# Editing a minibinder against a Brevibacterium MobA-like protein

The target is a MobA-like NTP transferase domain-containing protein from Brevibacterium, and the sequence shown may be one domain of it. The site is built from loops and parts of helices, with both nonpolar and charged side chains.

Target sequence: MARFALIPASPVLLDGVDRLETPRLAGLRASIEDVLRTSPRWSLPVADLPPLAGLGGYGIDRGIDTRSGELLVGDDWIEAVGDLGDDERAAAESAHPGIGITLLHAHAAGVSVGALADSGDLIIPLDLSAAAGEDSPLAPVPGATAFDAAVIEALGAADVPALLDLIAGAADVHADLTLLHAALNHLGERPDRVFDLEKIVFDEDVHDVRSLCGTGRC

Starting minibinder, 63 residues: MDIRKIVYKINEIENIEEIEEIIKEIADFLDDDDDDDDDDEEEFAFLILLIFELQRLKARFAS

The two are predicted to dock like this:
Amino acid sequence: MARFALIPASPVLLDGVDRLETPRLAGLRASIEDVLRTSPRWSLPVADLPPLAGLGGYGIDRGIDTRSGELLVGDDWIEAVGDLGDDERAAAESAHPGIGITLLHAHAAGVSVGALADSGDLIIPLDLSAAAGEDSPLAPVPGATAFDAAVIEALGAADVPALLDLIAGAADVHADLTLLHAALNHLGERPDRVFDLEKIVFDEDVHDVRSLCGTGRC
Amino acid sequence: MDIRKIVYKINEIENIEEIEEIIKEIADFLDDDDDDDDDDEEEFAFLILLIFELQRLKARFAS
């Protein structure tokens, strides 16, 4: 029986990004790293990793060389980006933004992450609505709070049909369940695979986005 | 930079070029040392979150 982990893919939980990080928020990052340390190797539910993945899209010179697992910062990151060929740049630009966030957490935890075929253990970045409250990053959308609650309820019930229905509506409330969708599709290819969330490690507001970390069996 | 105006502009975005223009505006603001004040640290995390959401919205339009 393999395991899975759910983590938020918000960049503000990474070390050094939130300049006013409280001890509570630092504790959430530590919990993500502790979850990652329960396996030496994880797969993201993606067919391939881009050659570089990181925070370049945010103007932060930090990321991972995905072939070596090496952290690149500052001028080393800038040089690596500049050395990309056209195909490599297209792959990095089209990659899901949660890939780089996950790889940075995994590097801090001292574990490795690969594409879908690399491990039976799945790491699934999952972002609930950015539009659920008055102070959320995006303007509030009616129903976003209820959407987040329904996702968590369906996760706890292992209700895959309900999750698939919710995934179809995620973009309308500015949630990102695309990697959860990919993970569920992968697991559904084999009738002996399950999706059973066993523990919610945290369920906390992070800059007014409900942010979930959990572990389970798949 | 007026963050509230940017948030309301996001609701009316109709194409990828508008998204990229807003991301560039935010990135240029984050790179400017002369705009530091008492609220700069709170704004930094919020602006990073805005870029994160804009990148996800851009992927929605591209698909």

Every structure here is predicted, and each binding outcome is inferred from those models without any measurement.

The binder meets the target mainly through helix 3. Each variant is made from the reference, meaning the best design so far, and its edits carry forward only if it becomes the new reference.

## Alanine 45 to asparagine, leucine 50 to phenylalanine

On binder helix 3, Ala45 grazes target Val12, Asp18 and His207, while Leu50 skims target Pro137 and Leu138. What do larger side chains do here?

Result: Predicted binding is about the same. Asn45 hydrogen-bonds to the target's Asp18 and Arg19 backbone, and Phe50 rests against its Leu138. Losses elsewhere may offset these gains.

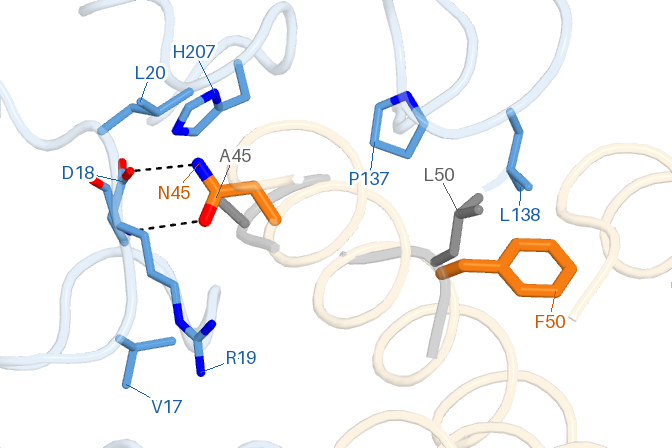
Alanine 45 to asparagine and leucine 50 to phenylalanine, old side chains gray and new ones orange, with target Asp18, Arg19 and Leu138 in blue. Only one of the repeated predictions is pictured each time, with dashes for its possible hydrogen bonds; the discussion ignores those that don't recur across predictions.

## Arginine 56 to isoleucine

Binder Arg56, on helix 3, forms salt bridges with target Asp127 and Asp176. How does a shorter, nonpolar residue compare?

Result: This is a far better predicted binder and becomes the reference. Ile56 lies against target Asp176, and binder Val7 gains a backbone hydrogen bond with target Ala139. Possibly the salt bridges do not repay the cost of immobilizing arginine and stripping away its water.

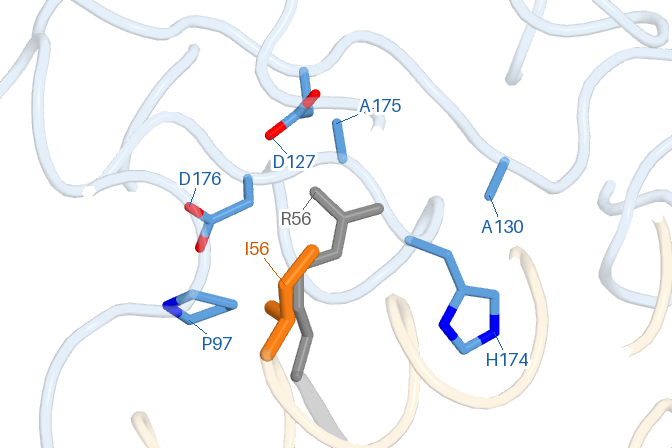
Arginine 56 to isoleucine, with target Pro97, Asp127 and Asp176.

## Isoleucine 23 to leucine, isoleucine 48 to valine

The binder's Ile23, on helix 2, just reaches target Gly57, and its Ile48, on helix 3, sits against target Pro11 and Tyr58. Does their exact shape matter?

Result: The edits leave predicted binding essentially unchanged. Leu23 makes no lasting contact, while Val48 keeps the same partners, suggesting that a slightly smaller nonpolar group suffices.

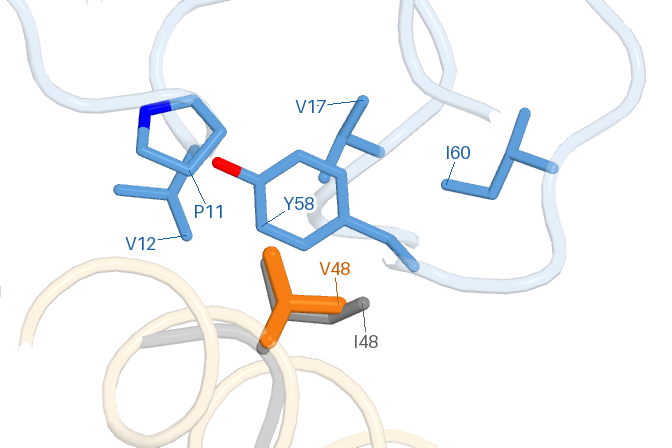
Isoleucine 48 to valine, with target Pro11 and Tyr58.

## Isoleucine 23 to glutamine, alanine 27 to lysine

On binder helix 2, Ile23 brushes target Gly57, and Ala27 lightly meets target Gly57, Tyr58 and Gly59. What happens when both turn polar?

Result: As a predicted binder, the variant is level with the reference. Gln23 has no stable partner, and Lys27 reaches target Tyr58. Both probably lie at the rim, where polar groups can stay in water.

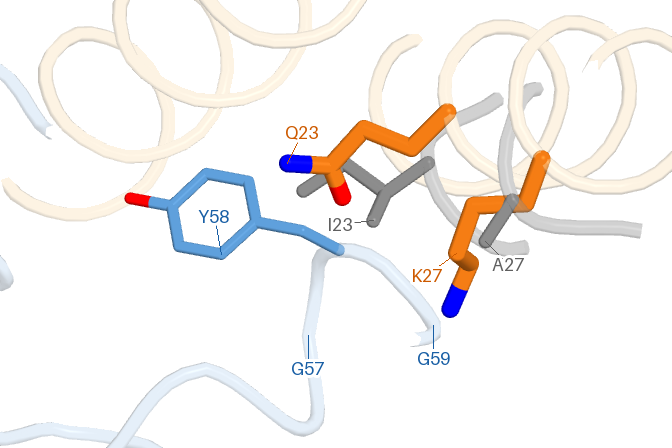
Isoleucine 23 to glutamine and alanine 27 to lysine, with target Gly57, Tyr58 and Gly59.

## Glutamate 42 to aspartate, lysine 58 to arginine

On binder helix 3, Glu42 leans on target Leu20, and Lys58 hydrogen-bonds to the backbone of target Glu93. What follows from changing shape while keeping charge?

Result: Little changes in predicted binding. Both interactions survive, which may explain the tie, and Arg58 also lies against target Glu93.

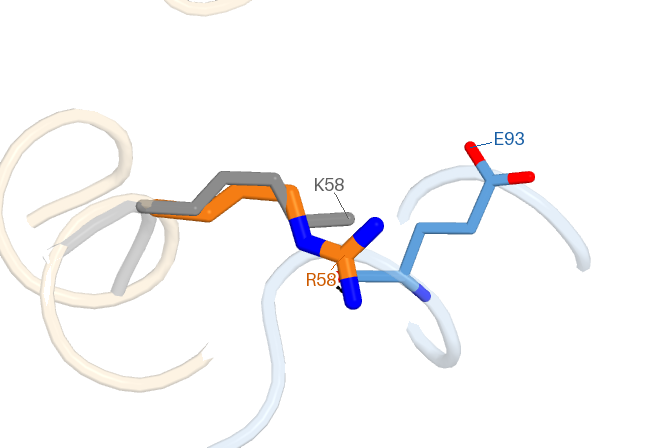
Lysine 58 to arginine, with target Glu93.

## Glutamate 42 to tryptophan

Binder Glu42 is a charged residue touching the target's nonpolar Leu20. How does a large aromatic fare there?

Result: The edit is predicted to impair binding and is dropped. Trp42 makes only glancing contact with that leucine. Since aspartate is tolerated, the trouble may be the ring's bulk or the missing negative charge.

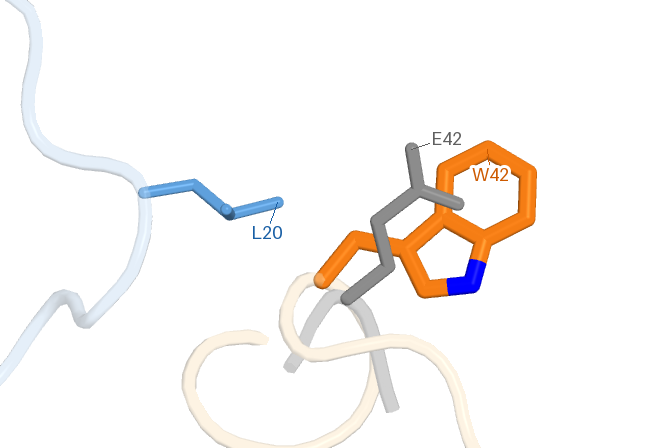
Glutamate 42 to tryptophan, with target Leu20.

## Asparagine 11 to histidine

Asn11, on binder helix 1, is in faint contact with target His174. Does a polar ring make a difference?

Result: Predicted binding holds steady. His11 finds no consistent partner, so this position probably contributes little.

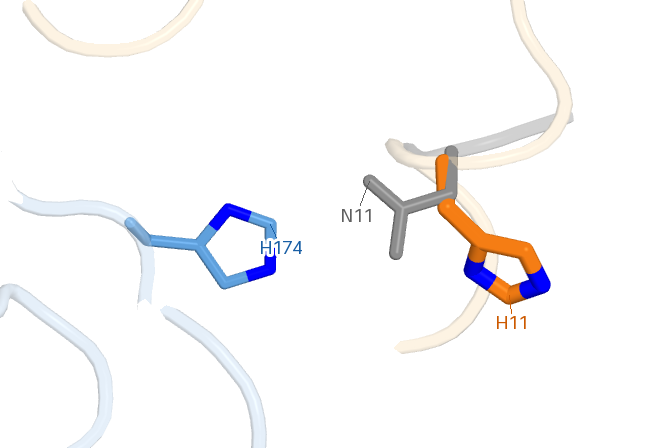
Asparagine 11 to histidine, with target His174.

## Leucine 49 to asparagine, glutamine 55 to threonine

On binder helix 3, Leu49 nestles among target Val12, Pro137 and His207, while Gln55 touches target Pro97. What do compact polar residues do here?

Result: The variant is a far poorer predicted binder and is set aside. Asn49 hydrogen-bonds to target Ser10 but loses target His207, Thr55 still touches target Pro97, and binder helix 1 loses contacts. A polar amide in leucine's largely nonpolar niche is a plausible cause, though the edits are not tested separately.

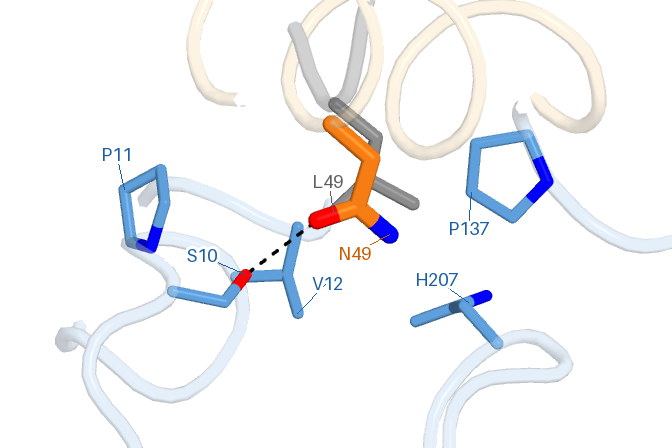
Leucine 49 to asparagine, with target Ser10, Val12, Pro137 and His207.

## Glutamate 41 to aspartate

Glu41, on binder helix 3, lies against target Arg19 and Leu20, forming a salt bridge with the arginine. What if the acid is shortened?

Result: There is no clear shift in predicted binding. Asp41 touches both residues but loses the salt bridge, which therefore seems dispensable.

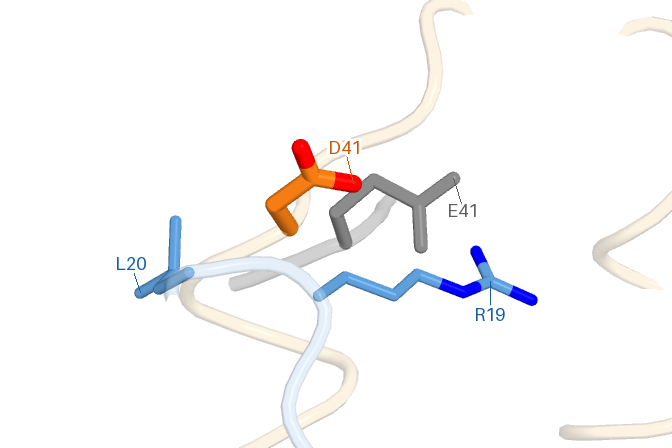
Glutamate 41 to aspartate, with target Arg19 and Leu20.

## Glutamine 55 to tryptophan

Binder Gln55 rests on target Pro97. What does a broad ring do in its place?

Result: A poorer predicted binder emerges, so glutamine stays. Trp55 spreads across target Gly57, Tyr58 and Pro97, while binder Val7 and Lys58 lose hydrogen bonds to the target backbone. Bulk may disturb the fit, but the variant with Gln23 and Lys27 loses those bonds harmlessly, so the contacts do not fully explain this.

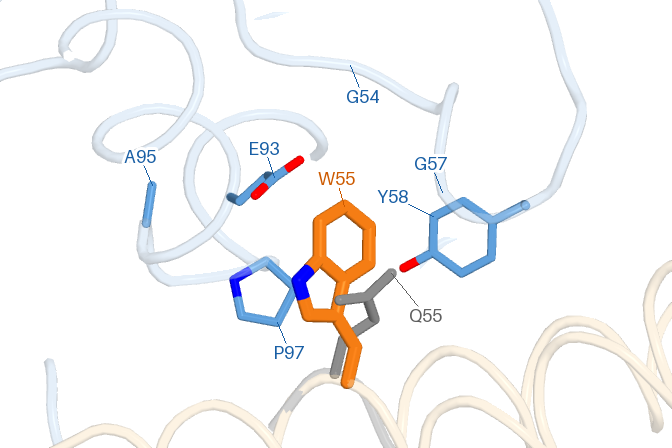
Glutamine 55 to tryptophan, with target Gly57, Tyr58 and Pro97.

## Glutamate 53 to glutamine

Glu53, on binder helix 3, contacts target Ala130 and Leu138. What is the effect of removing its charge at nearly constant size?

Result: The edit is predicted to improve binding, and it joins Ile56 in the reference. Gln53 has the same partners, so new contacts do not explain the gain. A neutral amide is probably easier to place beside these nonpolar residues.

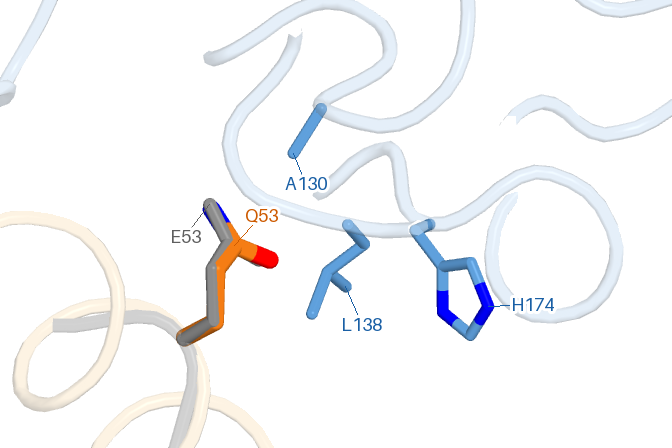
Glutamate 53 to glutamine, with target Ala130 and Leu138.

## Alanine 45 to serine, isoleucine 48 to asparagine

Binder Ala45 sits loosely by target Val12, Asp18 and His207, and binder Ile48 presses on target Pro11 and Tyr58. How do hydrogen-bonding side chains compare?

Result: Together the edits are predicted to impair binding greatly, and neither is kept. Ser45 hydrogen-bonds to target Asp18, while Asn48 trades its old partners for target Val17, bonding to its backbone. Since valine at 48 and asparagine at 45 are tolerated in other pairs, lost nonpolar packing at 48 is the likelier, though unproven, cause.

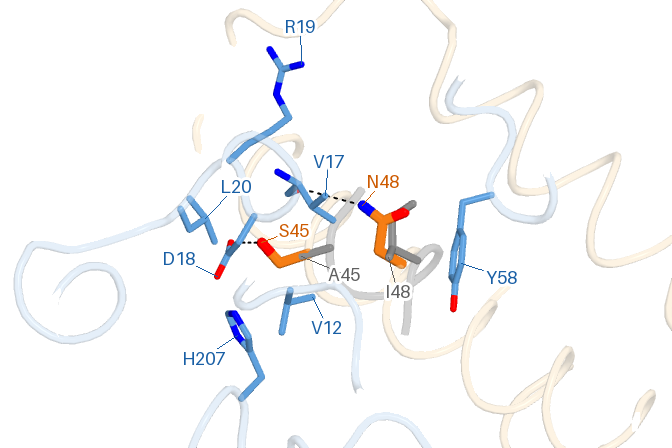
Alanine 45 to serine and isoleucine 48 to asparagine, with target Val17, Asp18 and Tyr58.

## Phenylalanine 44 to tyrosine, phenylalanine 52 to histidine

On binder helix 3, Phe44 lies against target Arg19, and Phe52 is surrounded by target Ala9, Ser10, Pro11, Tyr58, Pro97 and Asp127. What happens when both rings become more polar?

Result: The pair gives a better predicted binder, which becomes the reference. Tyr44 stays on target Arg19. His52 fits against the target's Pro11, Tyr58 and Pro97, and hydrogen-bonds to its Tyr58, Asp127 and Ala9 backbone. Histidine may satisfy polar groups while still filling the pocket, although neither edit is tested alone.

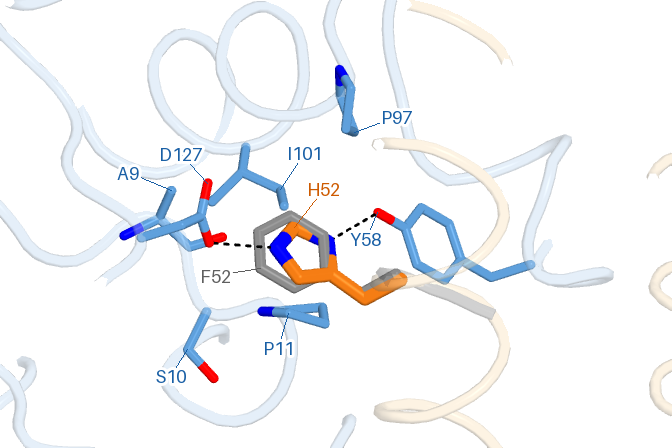
Phenylalanine 52 to histidine, with target Ala9, Tyr58 and Asp127.

## Alanine 27 to leucine

In this reference, Ala27 on binder helix 2 has no persistent target contact. Does a longer nonpolar side chain matter?

Result: Predicted binding is much the same, so alanine stays. Leu27 reaches target Tyr58, as lysine does, apparently to little effect.

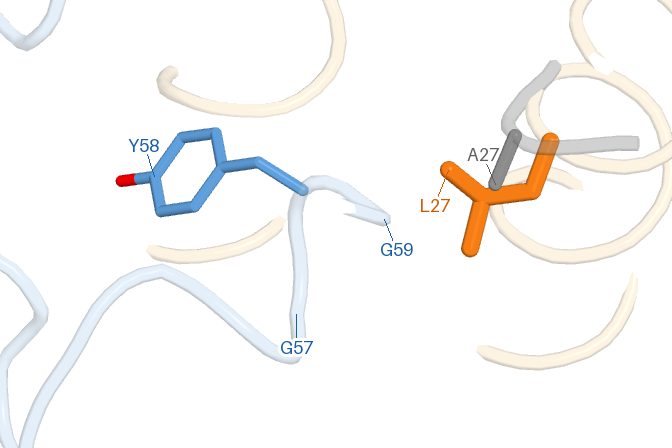
Alanine 27 to leucine, with target Gly57, Tyr58 and Gly59.

## Isoleucine 51 to leucine

Ile51, on binder helix 3, sits against target Tyr58. What does moving its branch point do?

Result: The variant roughly matches the reference in predicted binding and is not adopted. Leu51 keeps the contact, suggesting that either shape serves.

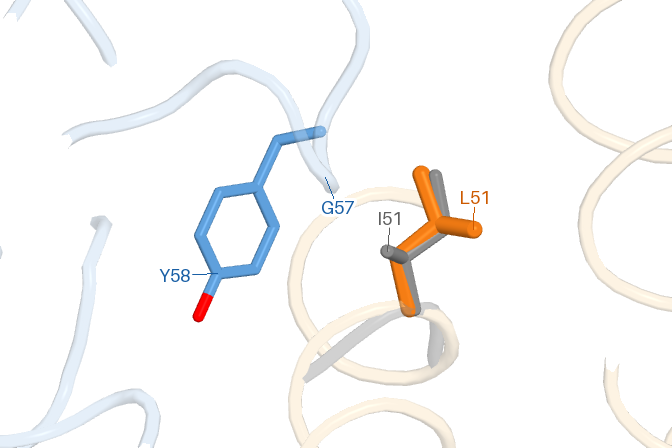
Isoleucine 51 to leucine, with target Gly57 and Tyr58.

## The final design and what the target wants

The best design overall combines arginine 56 to isoleucine, glutamate 53 to glutamine, phenylalanine 44 to tyrosine and phenylalanine 52 to histidine. It is a far better predicted binder than the start, and its interface is modelled with confidence.

Final sequence: MDIRKIVYKINEIENIEEIEEIIKEIADFLDDDDDDDDDDEEEYAFLILLIHQLQILKARFAS

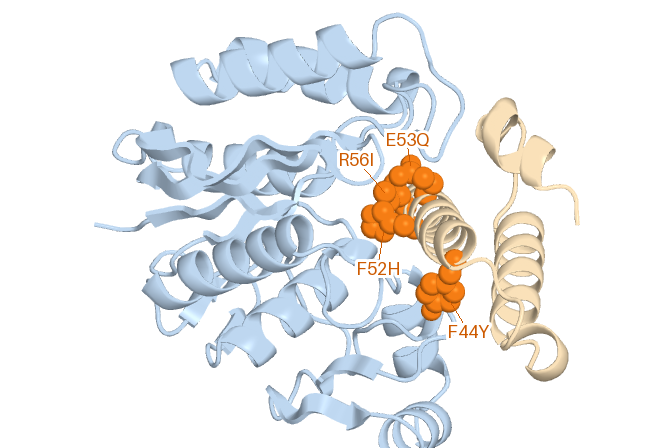
The final complex, with the target pale blue, the binder pale orange and side chains that differ from the start as orange spheres.

The predictions favor an interface carried by binder helix 3, supported by helix 1 at target Leu138 and Ala139. They favor nonpolar side chains at binder positions 48, 49 and 51, which together cover target Pro11, Val12, Tyr58 and Pro137. At binder position 52 they favor a ring that both packs and hydrogen-bonds, at least alongside Tyr44. Uncharged residues fare better at binder positions 53 and 56: glutamine at the first and isoleucine at the second, despite the target aspartates beside it.

The models argue against tryptophan at binder positions 42 and 55 and, on the evidence of paired edits, asparagine at 48 and 49. New hydrogen bonds appear most useful here when the nonpolar packing around them is preserved.